Mutating a minibinder against a NifU C-terminal domain protein

The target is the NIF system FeS cluster assembly NifU C-terminal domain-containing protein from Bacteroidota.

Target sequence: MQLSEKVENIIATKIRPLLNSHGGDIVLMEVSGKDIKVRLMGACSSCPSAQKTMEDIIESTFRQELGSDLGQISLWNSVSNELIAIARNILKN

Starting minibinder, 64 residues: SFSWKNLSRMQKREMIRVYLEEVREVERKVKSKRERERRKRMLERRMKKHAGDEFDEIVAEVQQ

Co-folded model of the target and the binder:
Amino acid sequence: MQLSEKVENIIATKIRPLLNSHGGDIVLMEVSGKDIKVRLMGACSSCPSAQKTMEDIIESTFRQELGSDLGQISLWNSVSNELIAIARNILKN
Amino acid sequence: SFSWKNLSRMQKREMIRVYLEEVREVERKVKSKRERERRKRMLERRMKKHAGDEFDEIVAEVQQ
Repeated sequence: MQLSEKVENIIATKIRPLLNSHGGDIVLMEVSGKDIKVRLMGACSSCPSAQKTMEDIIESTFRQELGSDLGQISLWNSVSNELIAIARNILKN
Repeated sequence: SFSWKNLSRMQKREMIRVYLEEVREVERKVKSKRERERRKRMLERRMKKHAGDEFDEIVAEVQQ
């Protein structure tokens, strides 16, 4: 079974039901080798502390289910530009 | 205001990727070995000021 199929199954059975109960959703955007990129959607994105909690649950769920079959998990284009700007500012000072 | 501890693990990795990209740019663009090492240490110090004890662990995660 390909990693993308395993990831979609984990999303459908373990992750999306939890996010849907909080008005959110998740989409698998890309698989590259062992690495995956996901995008979080919906109402959870408007509350930073709830979003952090959901992101950490998503990380731990994928890690628990996939073990060594999983490389990196990253966010696709959501708050990345803001985080990139913060990181660049830190590094130049 | 920015606080490292308020970031998710995925967000922390995104910030560390930016740091690693800057290190690669130093390796590519700076010709002097002494100046490359000086600039890399400076970048490390600046990011580690915020990432603290998690810095090494997350760098390893991004590079695996």

Every structure and outcome here is a computed prediction, with no assay behind it.

The first variant makes R46K+H50P+V62L in the starting design, our initial template. In the binder's second helix, R46 hydrogen bonds to the backbone of target L91, K92 and N93, and H50 rests on target I90. In its third, V62 makes a backbone hydrogen bond to target Q72. According to the prediction, this variant binds worse than the template, and it is dropped. No reliable pose emerges. Proline tends to break helices, making H50P a suspect, though its effect is not isolated.

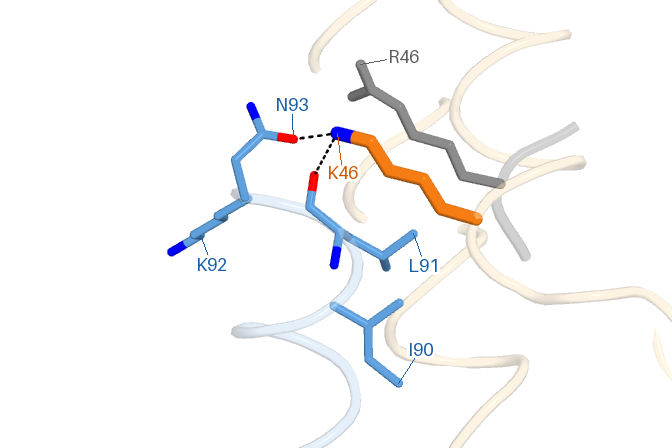
R46K beside target I90, L91, K92 and N93, with the old side chain in gray, the new one in orange and target residues in blue. Dashes in these pictures mark polar contacts in a single prediction; only those that persist from model to model count as bonds in the text.

Next comes Q11E+M15F+K48R. In the binder's first helix, Q11 touches target L83 and M15 lies across target L83, I86 and A87, while binder K48 has no lasting contact. With these mutations in place, predicted binding is weaker, and the template stays. The binder cannot be placed with confidence, but a new charge and a rigid ring may both fit poorly against this nonpolar target helix.

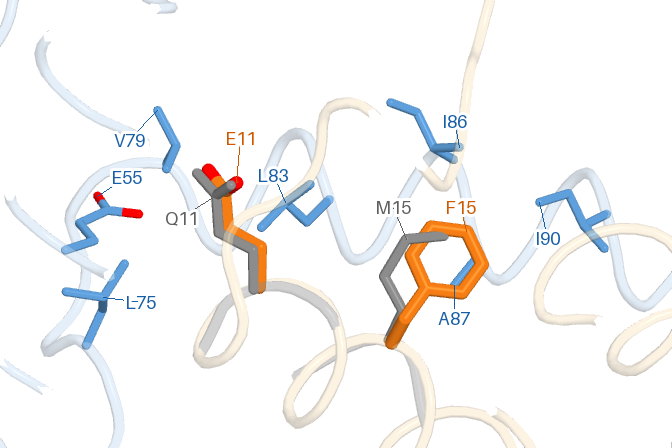
M15F and Q11E laid onto the template's pose, near target residues including L83, I86 and A87.

R13K+M15F+R39I pairs the same phenylalanine with different partners. Binder R13 forms a salt bridge with target E59 and hydrogen bonds to the backbone of target I73, while binder R39 has no steady partner on the target. Our calculations indicate that the set disfavors complex formation, so it is not kept. The pose is again uncertain. Lysine may not reproduce arginine's reach and multiple hydrogen bonds, or M15F may be responsible.

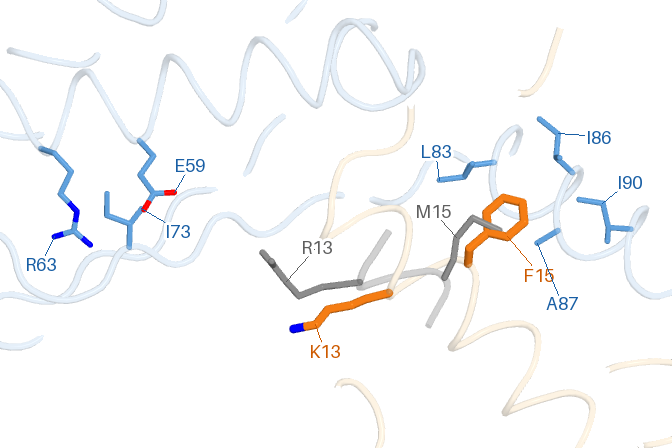
M15F and R13K with target residues including E59, R63, I73, L83 and I86.

In E14L+E21Q+R46K, binder E14 starts out grazing target S74, L75 and S80 from the first helix, E21 has no steady contact, and R46 holds the end of the target chain. Modelled binding improves, and this variant becomes the template. The new L14 settles against target S80 and I84, while K46 keeps a hydrogen bond to the backbone of target L91 and touches I90 and N93. Trading a carboxylate for leucine beside a nonpolar surface is the likeliest benefit, though the mutations are not separated.

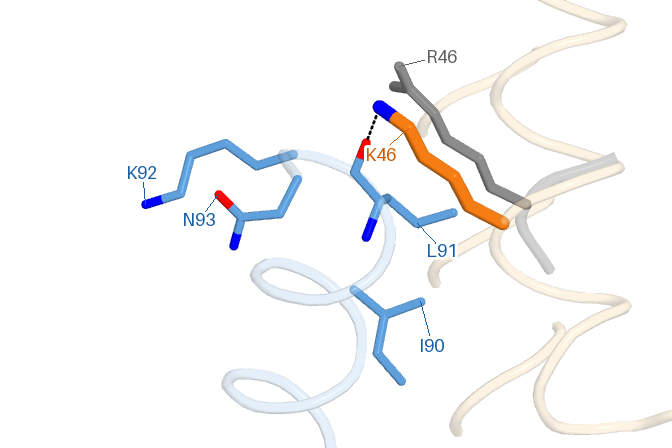
R46K next to target I90, L91, K92 and N93.

K29T+E61I+V62L mostly concerns the binder's third helix. E61 now makes the backbone hydrogen bond to target Q72, V62 only brushes that residue, and K29 in the first helix is off the interface. In silico, these mutations should raise affinity by a large margin, and all are carried forward. Their own contacts hardly change, but binder R9 gains salt bridges to target D56 and E59. Perhaps removing the negative charge at 61 leaves R9 freer to pair with the target's acids.

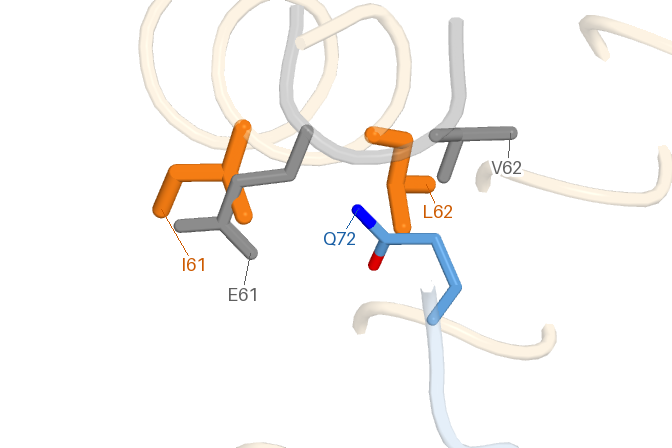
E61I and V62L beside target Q72.

L14Y+E22L+M47I alters residues that face the target's last helix. Binder L14 now touches target W76, S80 and I84, E22 leans on target L91, and M47 meets target A87 and L91. The prediction has this variant binding far worse than the template, so it is discarded. There is no trustworthy pose to inspect. Tyrosine may be too large at 14, and branched isoleucine may not reach where flexible methionine does.

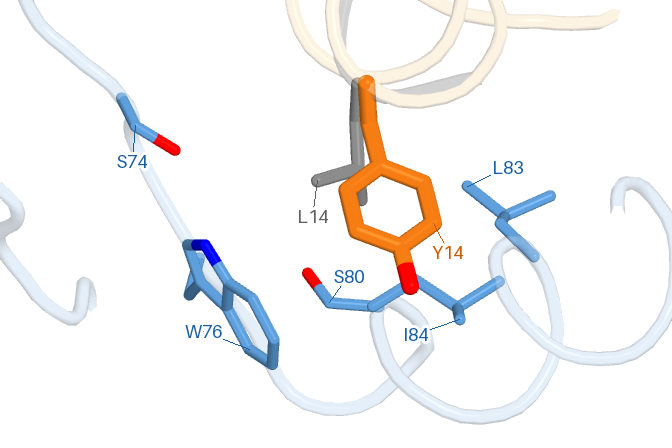
L14Y laid onto the template's pose, with target S74, W76, S80, L83 and I84.

N6G+R24E+E37R changes the binder's opening loop, first helix and second helix, at positions with no steady target contact. With these in place, the binder is predicted to bind better, and it becomes the template. G6 just grazes target K52, E24 and R37 stay off the target, and binder K46 loses its contact with target I90. These contacts do not explain the gain.

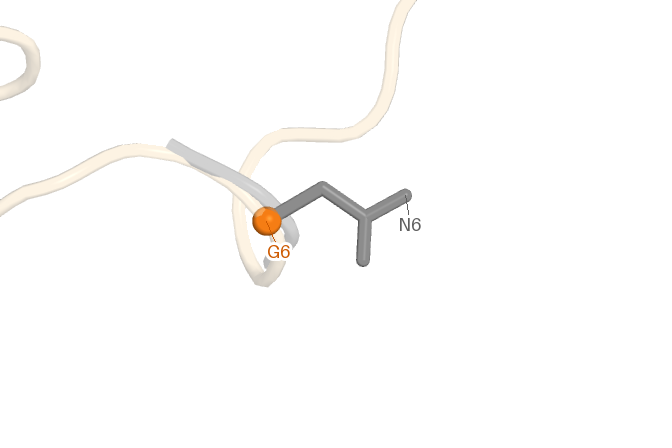
N6G, with no target residue near enough to be drawn.

E22A+I61E+L62V shortens binder E22, which lies against target L91, and restores the starting residues at 61 and 62, near target Q72. The calculations indicate that this strongly disfavors the complex, and the template stands. A22 hardly reaches L91. The backbone bond at 61 survives, but binder R9 loses both salt bridges and L14 loses target W76. That fits the idea that glutamate at 61 works against R9, although lost packing at 22 may contribute.

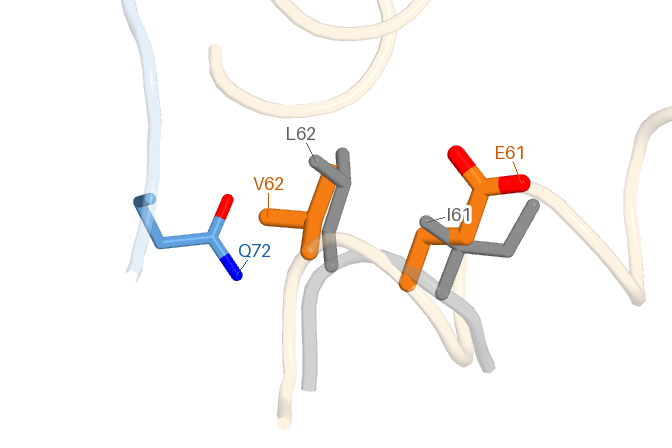
I61E and L62V next to target Q72.

Q11E+R13K+R17K runs along the binder's first helix, where Q11 touches target L83, R13 pairs with target E59, and R17 skims target Q72, I73 and S74. Computed binding suffers badly, and the variant is set aside. The binder shifts position, with E11 forming a salt bridge to the target's R39 and a hydrogen bond to its S78. Neither lysine holds a contact, and binder S8 lets go of target K52 and E55. The new salt bridge apparently cannot repay what the move costs.

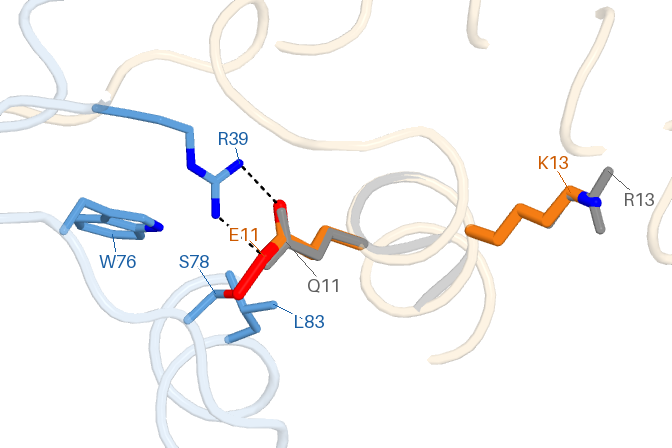
Q11E and R13K with target R39, W76, S78 and L83, the old binder laid onto the new pose.

F2V+L7S+M47Y changes two residues in the binder's opening loop, F2 on target I86 and L7 on target L83, along with M47 on target A87 and L91. In silico, affinity should fall sharply, so none is retained. No dependable pose is found. The smaller loop residues probably cover less of the nonpolar helix, while tyrosine at 47 may crowd it.

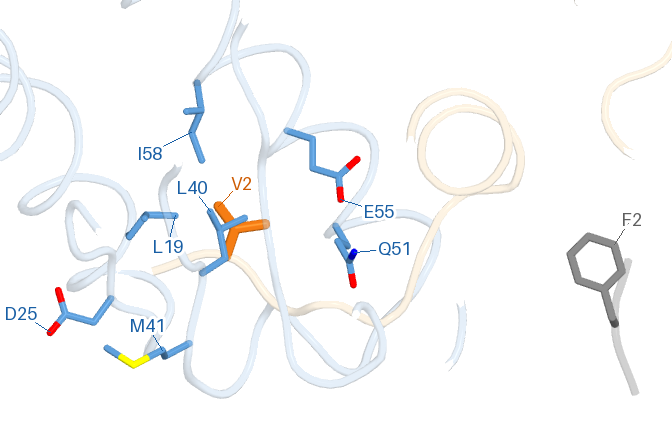
F2V laid onto the template's pose, with target residues including L19, L40, M41 and I58.

R13K+I61Q+Q64T involves binder R13, paired with target E59, I61, with its backbone bond to target Q72, and the terminal Q64, which brushes Q72. According to the prediction, the variant binds worse, leaving the template unchanged. Contacts at 61 and 64 are preserved, but K13 only grazes E59. The lost salt bridge is the most visible explanation, suggesting that a positive charge alone is not enough at 13.

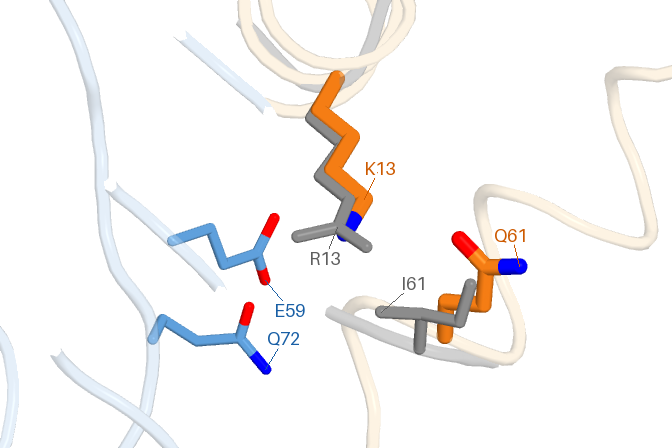
R13K and I61Q with target E59 and Q72.

In E44R+K46R+I61E, binder E44 has no steady contact, K46 hydrogen bonds to the backbone of target L91 and K92, and I61 bonds to target Q72. With this set in place, expected binding is far weaker, and it is dropped. R44 stays off the target and R46 packs more broadly against the target's end, yet binder R9 again loses its salt bridges to D56 and E59. Both variants that restore E61 show this loss, which points to the glutamate without isolating it.

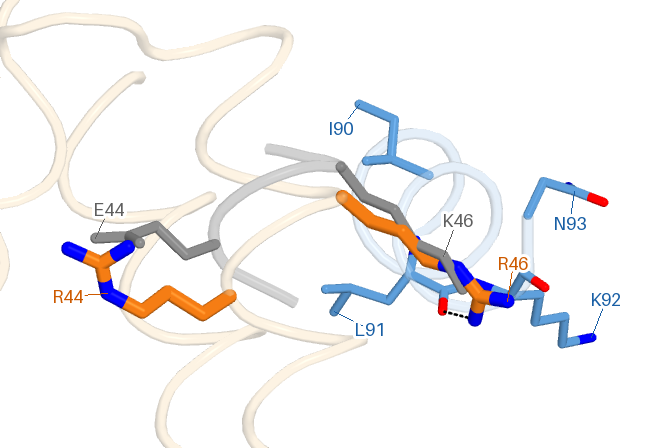
K46R and E44R with target I90, L91, K92 and N93.

R9K+R13Q+R17L replaces a row of arginines on the binder's first helix. R9 pairs with target D56 and E59, R13 also pairs with E59, and R17 lightly touches the target strand from Q72 to S74. Our calculations indicate that the complex is strongly disfavored, so the template is kept. None of the replacements holds a contact, and binder S8 and M10 both lose target E55. The arginines at 9 and 13 probably anchor this end of the helix to the acidic patch.

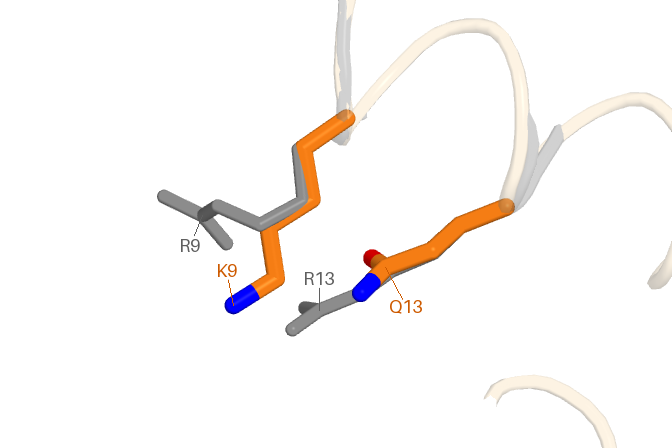
R9K and R13Q, the old binder laid onto the new pose, with no target residue close enough to draw.

W4F+M10K+M15F changes binder W4, a loop residue with no steady contact, M10, which lies on target E55, E59 and L75, and M15, on target L83, I86 and A87. Modelled binding is much poorer, and the variant is not kept. F4 stays off the target and F15 still meets the target helix, but K10 makes no lasting contact and binder R9 loses target D56. Despite the nearby acids, position 10 seems to need nonpolar packing more than a positive charge.

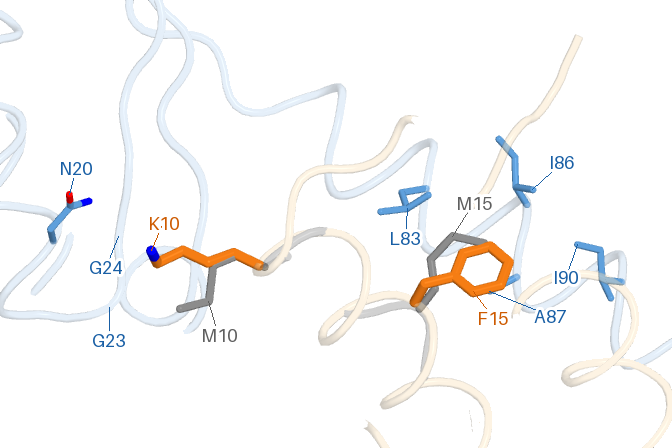
M15F and M10K with target residues including L83, I86, A87 and I90, the old binder laid onto the new pose.

L14E+R17K+Y19F acts on binder L14, nestled against target W76, S80 and I84, R17, at the edge of the target strand, and Y19, on target L91. In silico, these mutations should lower affinity greatly, and the template remains. The pose is unreliable. Returning a charge to the largely nonpolar site at 14 is a plausible cost, but the starting design docks with glutamate there, so the other changes may matter too.

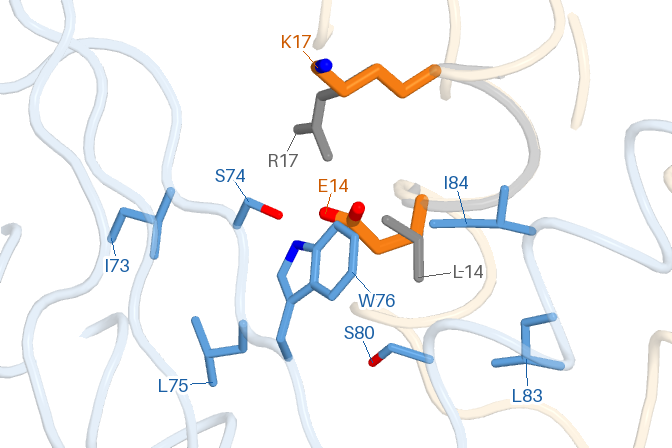
L14E and R17K laid onto the template's pose, with target residues including S74, W76, S80 and I84.

L43R+L62I+Q64L changes L43 in the binder's second helix, which rests on target L91, and L62 and Q64, which only brush target Q72. The prediction is for far worse binding than the template, so the variant is discarded. With no clear pose, the best guess is that charged arginine disrupts the nonpolar cluster around L91.

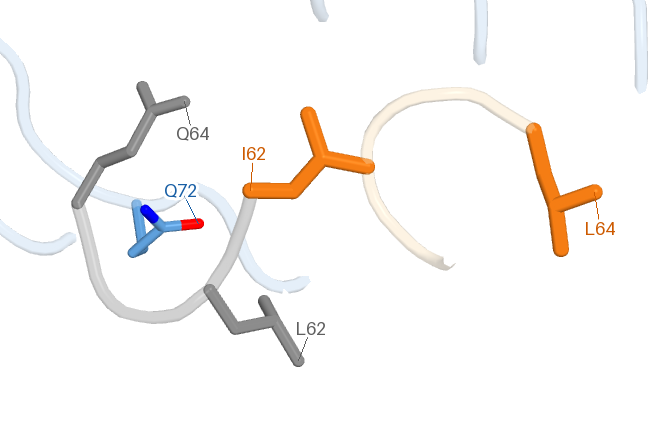
Q64L and L62I laid onto the template's pose, beside target Q72.

F2R+L43Y+M47Y replaces binder F2, on target I86, and L43 and M47, which both meet target L91. With these in place, the binder is predicted to bind far worse, and they are not adopted. Its placement is uncertain. Two tyrosines may overfill the space around L91, and arginine is probably a poor substitute for phenylalanine against I86.

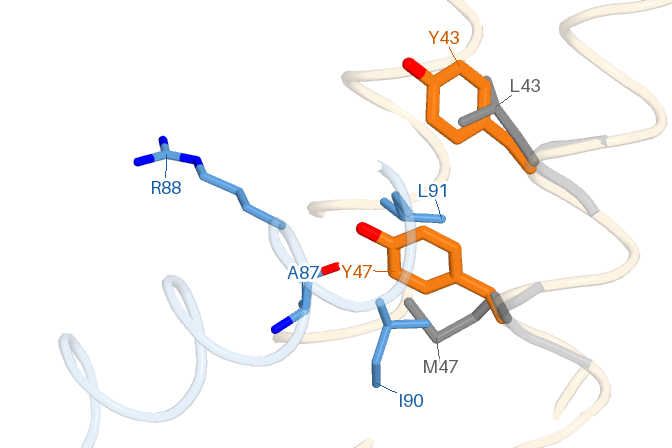
M47Y and L43Y laid onto the template's pose, with target A87, R88, I90 and L91.

The best design overall carries N6G+E14L+E21Q+R24E+K29T+E37R+R46K+E61I+V62L. It is predicted to bind far better than the start, with a confidently modelled interface.

Final sequence: SFSWKGLSRMQKRLMIRVYLQEVEEVERTVKSKRERRRRKRMLERKMKKHAGDEFDEIVAILQQ

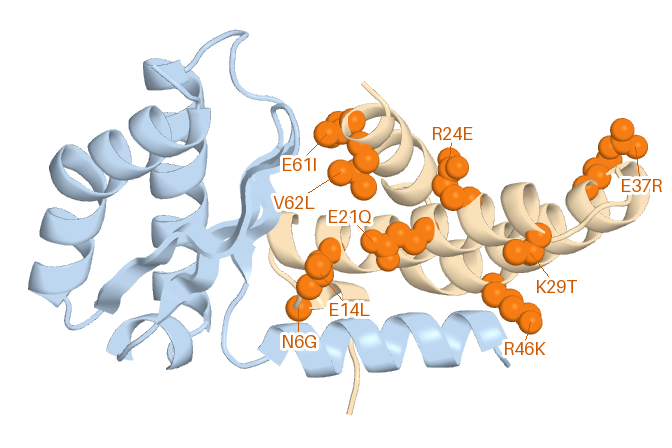
The whole final complex, with the target in pale blue, the binder in pale orange and side chains that differ from the start as orange spheres.

The predictions favor a binder that covers the target's last helix, from S80 to L91, with closely fitting, mostly nonpolar side chains. Binder F2 and L7 contribute from the loop, L14, M15, V18 and Y19 from the first helix, and L43 and M47 from the second, with E22 and H50 adding packing and K46 bonding to the target backbone. Variants with a charge at 2, 11, 14 or 43, or an aromatic ring at 14, 15, 43 or 47, fare worse, though always alongside other mutations.

At the target's acidic patch of E55, D56 and E59, the predictions favor arginines at binder positions 9 and 13, methionine at 10 and a hydrogen bond from S8. Every variant with lysine at 9, 10 or 13 loses ground. Binder position 61 keeps its backbone bond to target Q72 with each side chain tried, but the modelled preference is for isoleucine, and for avoiding glutamate, which goes with the loss of R9's salt bridges.